The target was a virulence factor from Macrococcus.

Target sequence: MHEVCYAGSSNGGYPGIKAKEDRIQQALNDAKKAEQAFNEAYRMTKELVSFIEGSEWHGEYKESVYNMINIMASFQGDLNGAISEHVEAIDALYQSLSEYDALSITQAVRGVNV

Starting binder sequence: LLEEISFLISMLEDLIDIVKKALKEAEESGGPGDPKSEEDMKIILQKLRKKFNFLASVAESIEDDEDA

Predicted starting complex, target first:
């Protein structure tokens, strides 16, 4: 009930905007953690492909594992691209809200207190 | 995103089983025949297990966030 808050002075910026920024910051942190984890998993898969290519292992089992790991690498590559785009979108939203919140606090101080 | 991690974990389980089978058959048929190939298979198995454990840890972290 933000209309009750308008009857008195508020500490800091607008509470609704601050709450949305906090939730978006948490989502950004979670998305960055996921991006880092999937980047590491992808690097581990590429390293394994390279190791198998240089290894002394041969036969039908080796070819099956090699094929499956290459499929996994392709899937992980596509997934990492999508995650990076998602992280960039959340970061842009957070930056826009942070800039708006800073301006709103400044204008509220000048407009209300002046 | 948890679904994609679960898929990767399932593929890793399948890969681990295949490498285990290959190593067991090499030991049964070759005996002392090709120690470098057996060593490479053991290294591959270790790398697969390391990735499995890493993704399982990531899945637990994501499940905790989604359940909260």
């Amino acid at each position: 009930m933000h209309e009750v808050c308008y009857a008195g002075s508020s500490n800091g910026g607008y509470p609704g905007i601050k709450a949305k920024e906090d939730r978006i910051q948490q989502a950004l942190n979670d998305a960055k953690k996921a991006e880092q984890a999937f980047n590491e998993a992808y690097r581990m898969t590429k390293e394994l492909v390279s190791f198998i290519e240089g290894s002394e292992w041969h036969g039908e089992y080796k070819e099956s594992v090699y094929n499956m790991i290459n499929i996994m690498a392709s899937f992980q590559g596509d997934l990492n691209g999508a995650i990076s785009e998602h992280v960039e979108a959340i970061d842009a939203l957070y930056q826009s809200l942070s800039e708006y919140d800073a301006l709103s606090i400044t204008q509220a101080v000048r407009g209300v207190n002046v | 995103l948890l679904e994609e991690i679960s898929f990767l974990i399932s593929m890793l389980e399948d890969l681990i089983d295949i490498v285990k089978k290959a190593l067991k058959e090499a030991e049964e048929s070759g005996g002392p025949g090709d120690p470098k190939s057996e060593e490479d298979m053991k290294i591959i198995l270790q790398k697969l297990r390391k990735k499995f454990n890493f993704l399982a840890s990531v899945a637990e972290s994501i499940e905790d966030d989604e359940d909260a």

Every structure described here, and every gain, loss or tie, was computed rather than measured.

The first design modeled was V19E/D65N, and it appeared to impair binding. Binder V19 had rested against target W57, while binder D65 lay near the like-charged target D30. No reliable pose emerged, but placing a charge beside the tryptophan may have cost more than relieving that repulsion could repay. The starting design remained the incumbent.

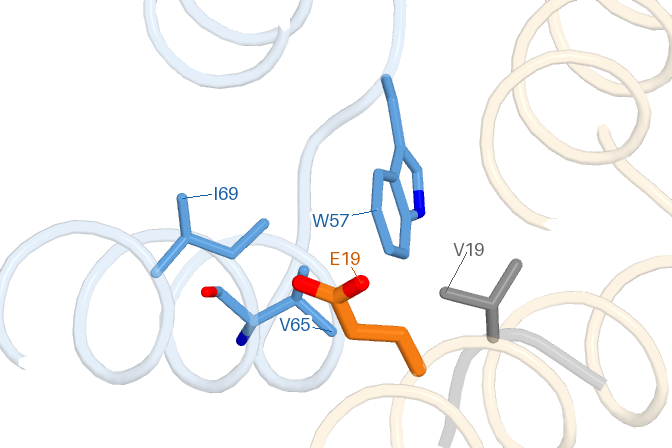
V19E is overlaid on the earlier pose, with the old side chain in gray, the new one in orange and target W57, V65 and I69 in blue. Throughout, dashed lines are the polar contacts of just the one model drawn; the text counts only contacts that most of the models share.

For L8I/E25D/K47R, the predicted binding verdict was unfavorable. Binder L8 had nestled against target M72, F75 and Q76, binder E25 had hydrogen-bonded to target Y61, and binder K47 had lain along target L48 and F51. The shorter aspartate might have missed the tyrosine, but the pose was too uncertain to tell.

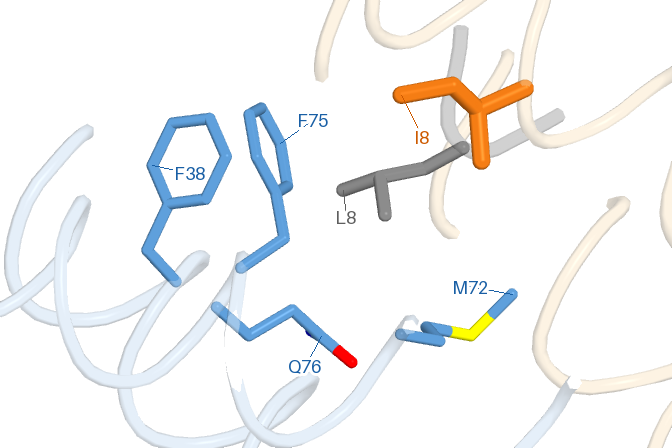
L8I is overlaid on the earlier pose beside target F38, M72, F75 and Q76.

With L15M/A68N in place, the binder was predicted to outbind the incumbent, and both edits were kept. Like the leucine before it, binder M15 met target V65, M68 and I69, and binder M11 now reached M68 too. Binder N68 grazed target R23, where alanine had found no lasting partner. Flexible methionine may have fitted the hydrophobic patch better, though neither edit was tested alone.

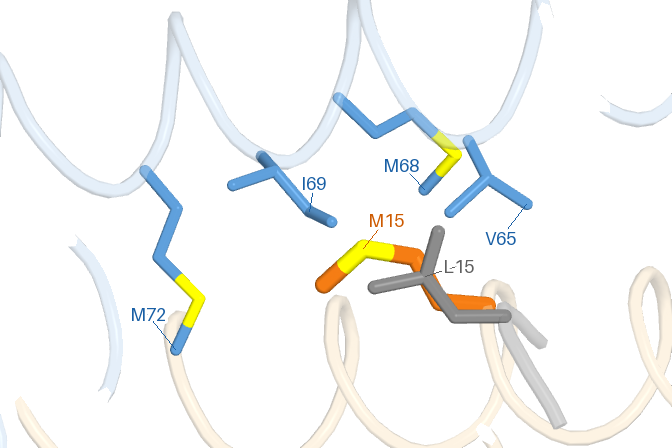
L15M is shown with target V65, M68, I69 and M72.

L48T counted as a heavy loser for predicted binding. In the incumbent, this leucine on the binder's second helix had pressed against target A41 and M44. The new design could not be placed with confidence. Threonine, being shorter and polar, probably covered that nonpolar surface poorly.

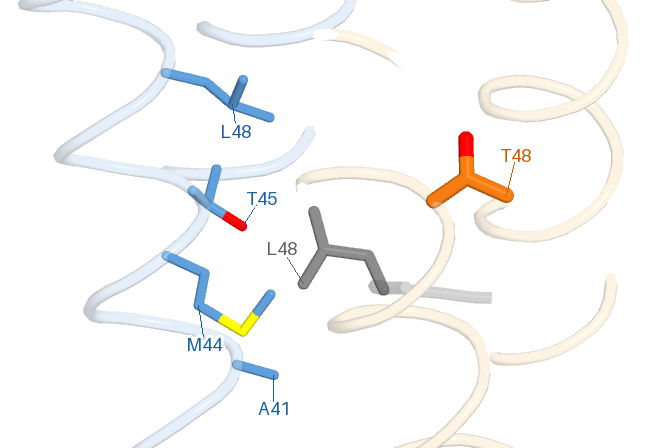
Binder L48T is overlaid on the earlier pose beside target A41, M44, T45 and L48.

Binding was computed for D34L, which hurt it badly. Binder D34, in the loop between the helices, had touched target W57, and the edit left no dependable pose. Leucine might seem a natural partner for tryptophan, but aspartate often stabilizes turns and may have been shaping the loop.

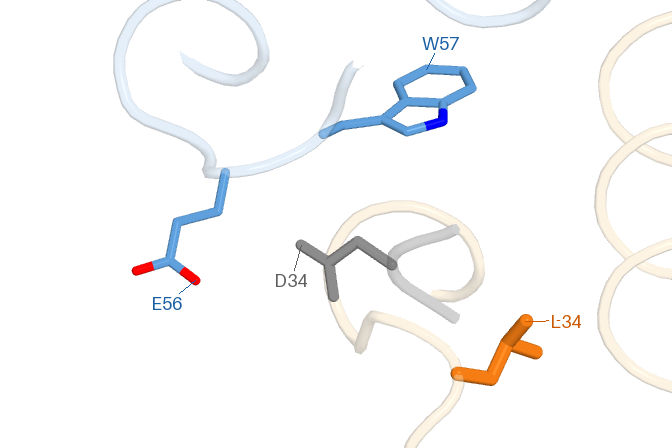
D34L is overlaid on the earlier pose near target E56 and W57.

The next design modeled, S37H/E66V, appeared to weaken binding. Binder position 37 exchanged its contact with target F51 for a faint one with W57. Binder E66 had hydrogen-bonded to target H86, whereas valine leaned on target A82 and H86 and bonded through its backbone. The pose shifted, parting binder E4 from target F75 and L79, and binder D40 from target F51. Those losses plausibly outweighed the new packing.

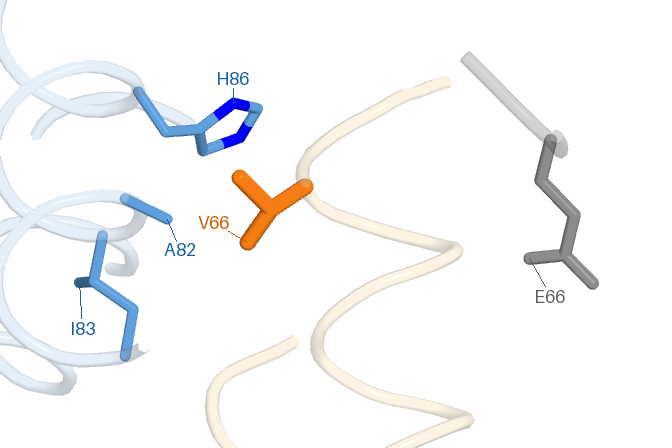
E66V is shown with target A82, I83 and H86, with the old binder overlaid on the new pose.

For D64A, the predicted verdict was strongly favorable, and this design became the incumbent. Neither side chain touched the target consistently. Elsewhere, binder V58 gained contact with target A37 and binder I44 lost target L48, which hardly explained so large a gain. Alanine may have steadied the helix or eased repulsion within the binder's acidic tail.

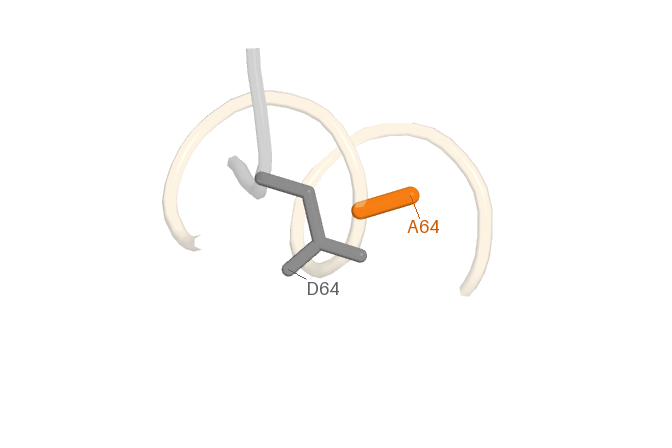
D64A is shown with the old binder overlaid on the new pose and no target residue near enough to draw.

With L8I/K47R in place, the binder was predicted to underperform the incumbent. Isoleucine kept the contacts with target M72, F75 and Q76, and binder L55 gained target A41. Arginine still lay along target L48 and F51 but lacked lysine's salt bridge to target E47. That was the visible loss, although the paired edits left the cause open.

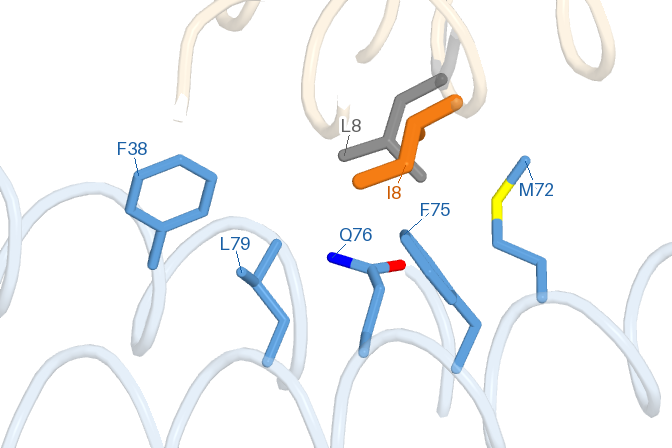
L8I is shown among target F38, M72, F75, Q76 and L79.

L8I/F52K/D65A was a predicted winner, and all three edits were carried forward. Binder I8 again kept leucine's partners, and binder L55 again reached target A41. Position 52 had no regular target contact before or after, so lysine may have suited it by favoring water. Binder A65 only skimmed target D30 and removed the like-charge pairing there. Any of these changes could have contributed.

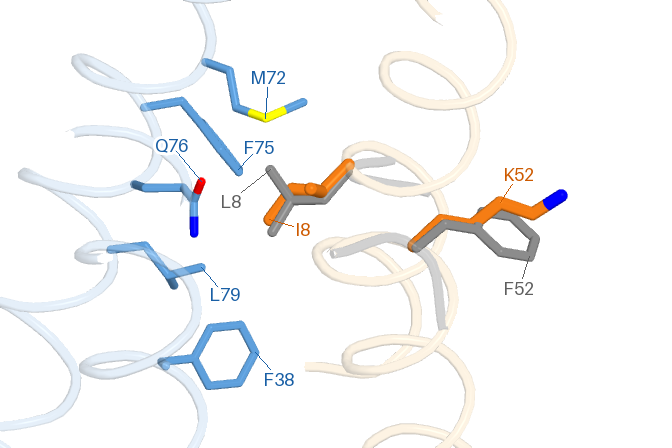
L8I and F52K are shown with target F38, M72, F75, Q76 and L79.

Binding was evaluated for V58T/A65V, which hurt it in the prediction. Threonine preserved valine's contact with target A37, while binder V65 sat more fully against target D30 than alanine had. Extra contact need not help, since a greasy group can screen a carboxylate from water.

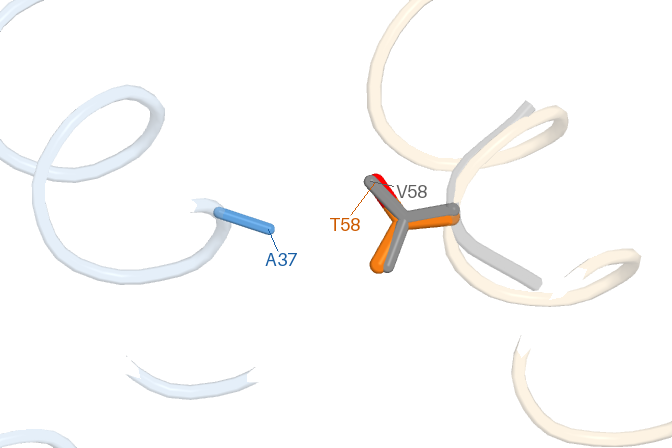
V58T is shown beside target A37.

V58T was then modeled alone, and it appeared to leave binding about the same, so it was not kept. Threonine resembles valine in shape and still touched target A37. This pointed to A65V, alone or in combination, as the liability in the previous design.

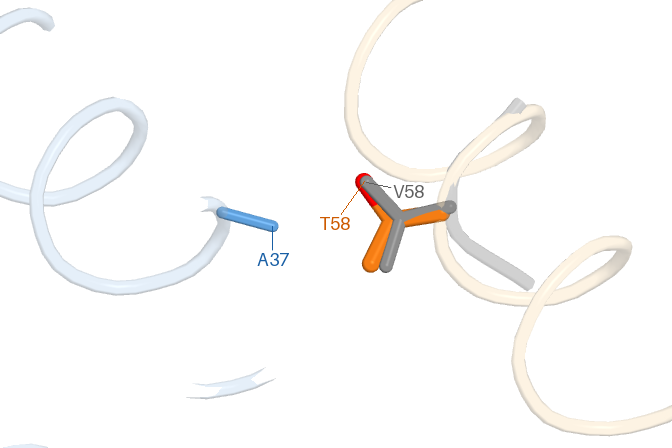
V58T is shown next to target A37.

For I5T/A22S, the predicted verdict was favorable, making this the new incumbent. Binder T5 touched target F38 more lightly than isoleucine had, while binder V58 picked up that ring. Binder S22 kept alanine's place against target W57 and Y61 and added a hydrogen bond to W57. A small hydroxyl that bonded without disturbing the packing offered a likely explanation, though its effect was not isolated.

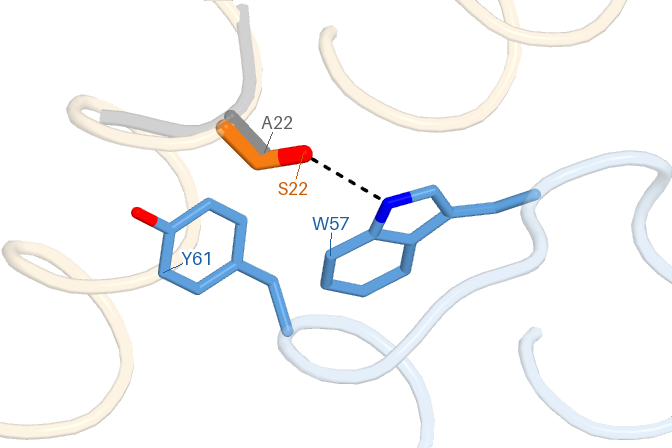
A22S is shown with target W57 and Y61.

With only K47R in place, the binder was predicted to roughly match the incumbent, and lysine stayed. Arginine retained target L48 and F51 but gave up the salt bridge to target E47, and binder K50 lost target M44. The bridge thus seemed dispensable, at least in this background.

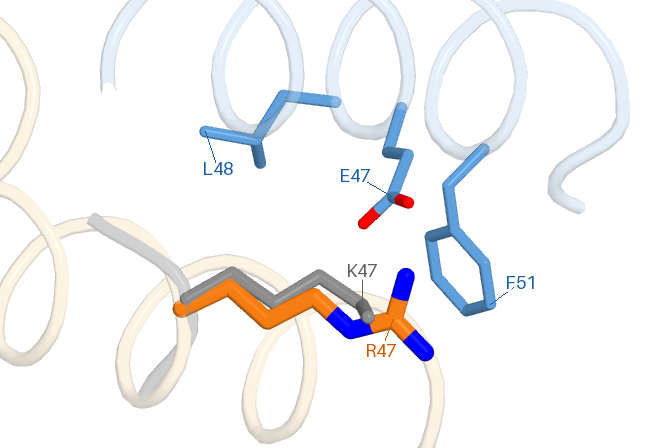
K47R is shown with target E47, L48 and F51.

E4Q/F54L came out a loser for predicted binding. Glutamine kept glutamate's contacts with target F75 and L79. Binder F54 had spanned target A37, E40, A41 and M44, whereas leucine reached only E40 and A41. Binder K51 also traded its hydrogen bond to the backbone of target A41 for simple packing. Losing the ring's broad coverage may have outweighed the new packing of binder T5 and L55 on target F38.

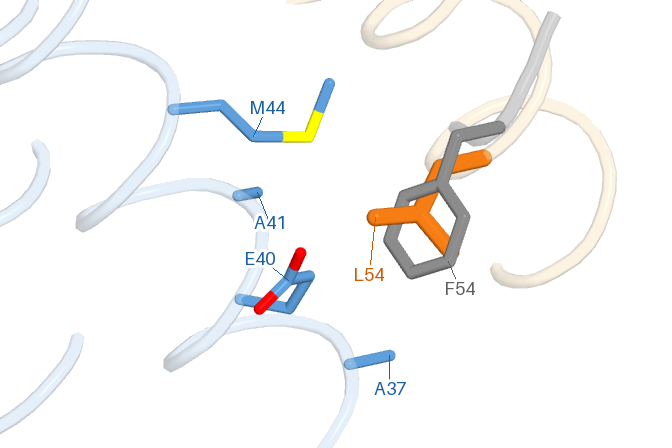
F54L is shown with target A37, E40, A41 and M44.

Binding was computed for K47R/K51I/I62Q, which neither clearly helped nor hurt, and the incumbent stood. Arginine again lacked the salt bridge. Binder I51 kept target M44 but lost lysine's hydrogen bonds to target A41, T45 and Q76. Binder Q62 merely brushed target A34 and F38, where isoleucine had rested on F38. New hydrophobic contacts, from binder L1, I44 and L55 to target L79, L48 and F38 respectively, may have compensated.

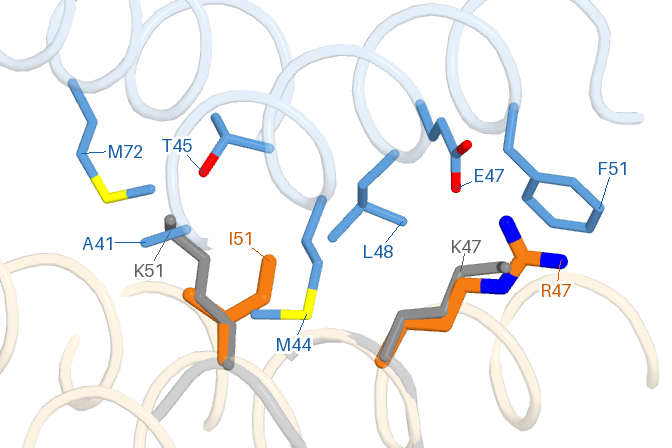
K51I and K47R are shown with target A41, M44, T45, E47, L48, F51 and M72.

When D40A/F54Y/I62L was modeled, binding appeared essentially unaffected, and the edits were dropped. Binder D40 had contacted target F51 and S55 and hydrogen-bonded to the backbone of target E56, while alanine only grazed that region. Tyrosine preserved phenylalanine's coverage and added a bond to the backbone of target A37, and binder L62 still met target F38. The gain and loss may have canceled.

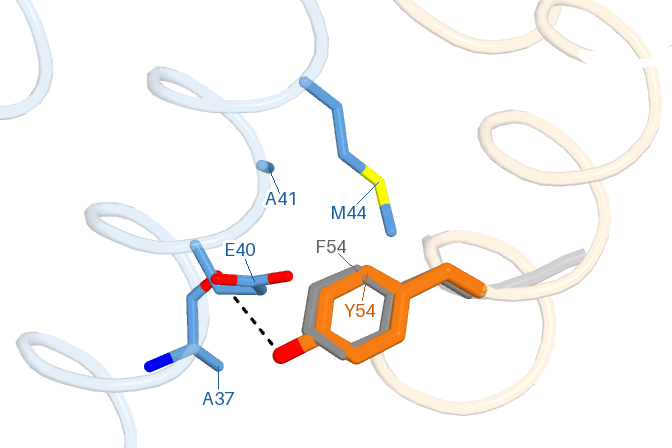
F54Y is shown with target A37, E40, A41 and M44.

For L1F/V58I, the predicted verdict was neutral, and the incumbent stayed. Binder L1 had touched target F38 and I83, whereas phenylalanine lay against target L79, A82, I83 and H86. Binder I58 kept target A37 and F38, but binder L55 lost target A41. The larger side chains seemed to redistribute contact without improving it.

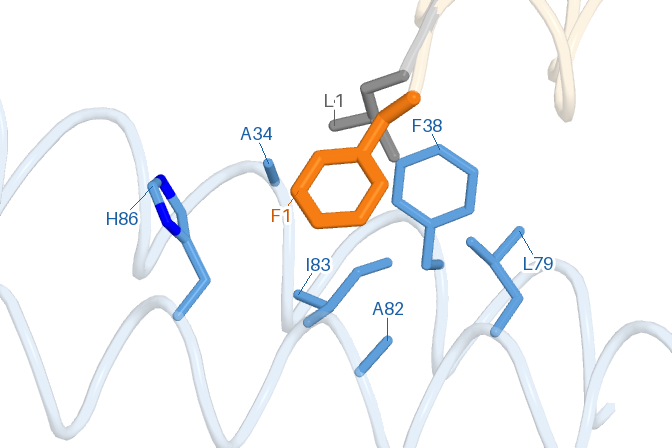
L1F is shown with target A34, F38, L79, A82, I83 and H86.

The best design overall carried I5T/L8I/L15M/A22S/F52K/D64A/D65A/A68N. It had a confidently modeled interface and was predicted to bind far better than the start.

Final binder sequence: LLEETSFIISMLEDMIDIVKKSLKEAEESGGPGDPKSEEDMKIILQKLRKKKNFLASVAESIEAAEDN

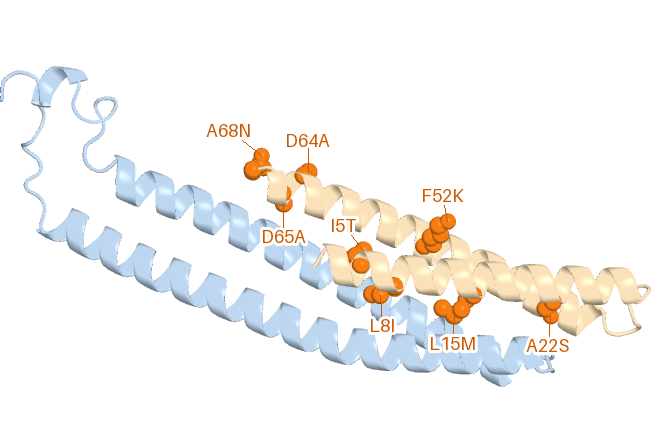
The final complex is shown with the target in pale blue, the binder in pale orange and the side chains that differ from the start as orange spheres.

The predictions favored two binder helices presenting a largely hydrophobic face. On the first, F7, I8, M11, L12 and M15 covered the target's surface from V65 to Q76. Nonpolar I18 and V19, a small serine at 22 and hydrogen-bonding E25 engaged target W57 and Y61. On the second, binder I44 met target F51, I52 and W57, position 48 favored leucine over threonine, and position 54 seemed to want an aromatic ring across target A37 to M44. Binder positions 1, 47, 51, 58 and 62 accepted substitutions in designs that tied.

Near the binder's tail, the predictions strongly favored alanine over aspartate at 64, and alanine at 65, beside target D30, appeared preferable to valine. They argued most firmly against threonine at binder position 48 and leucine in place of the loop's D34, and more tentatively against a charge at 19 facing target W57 or the loss of the ring at 54.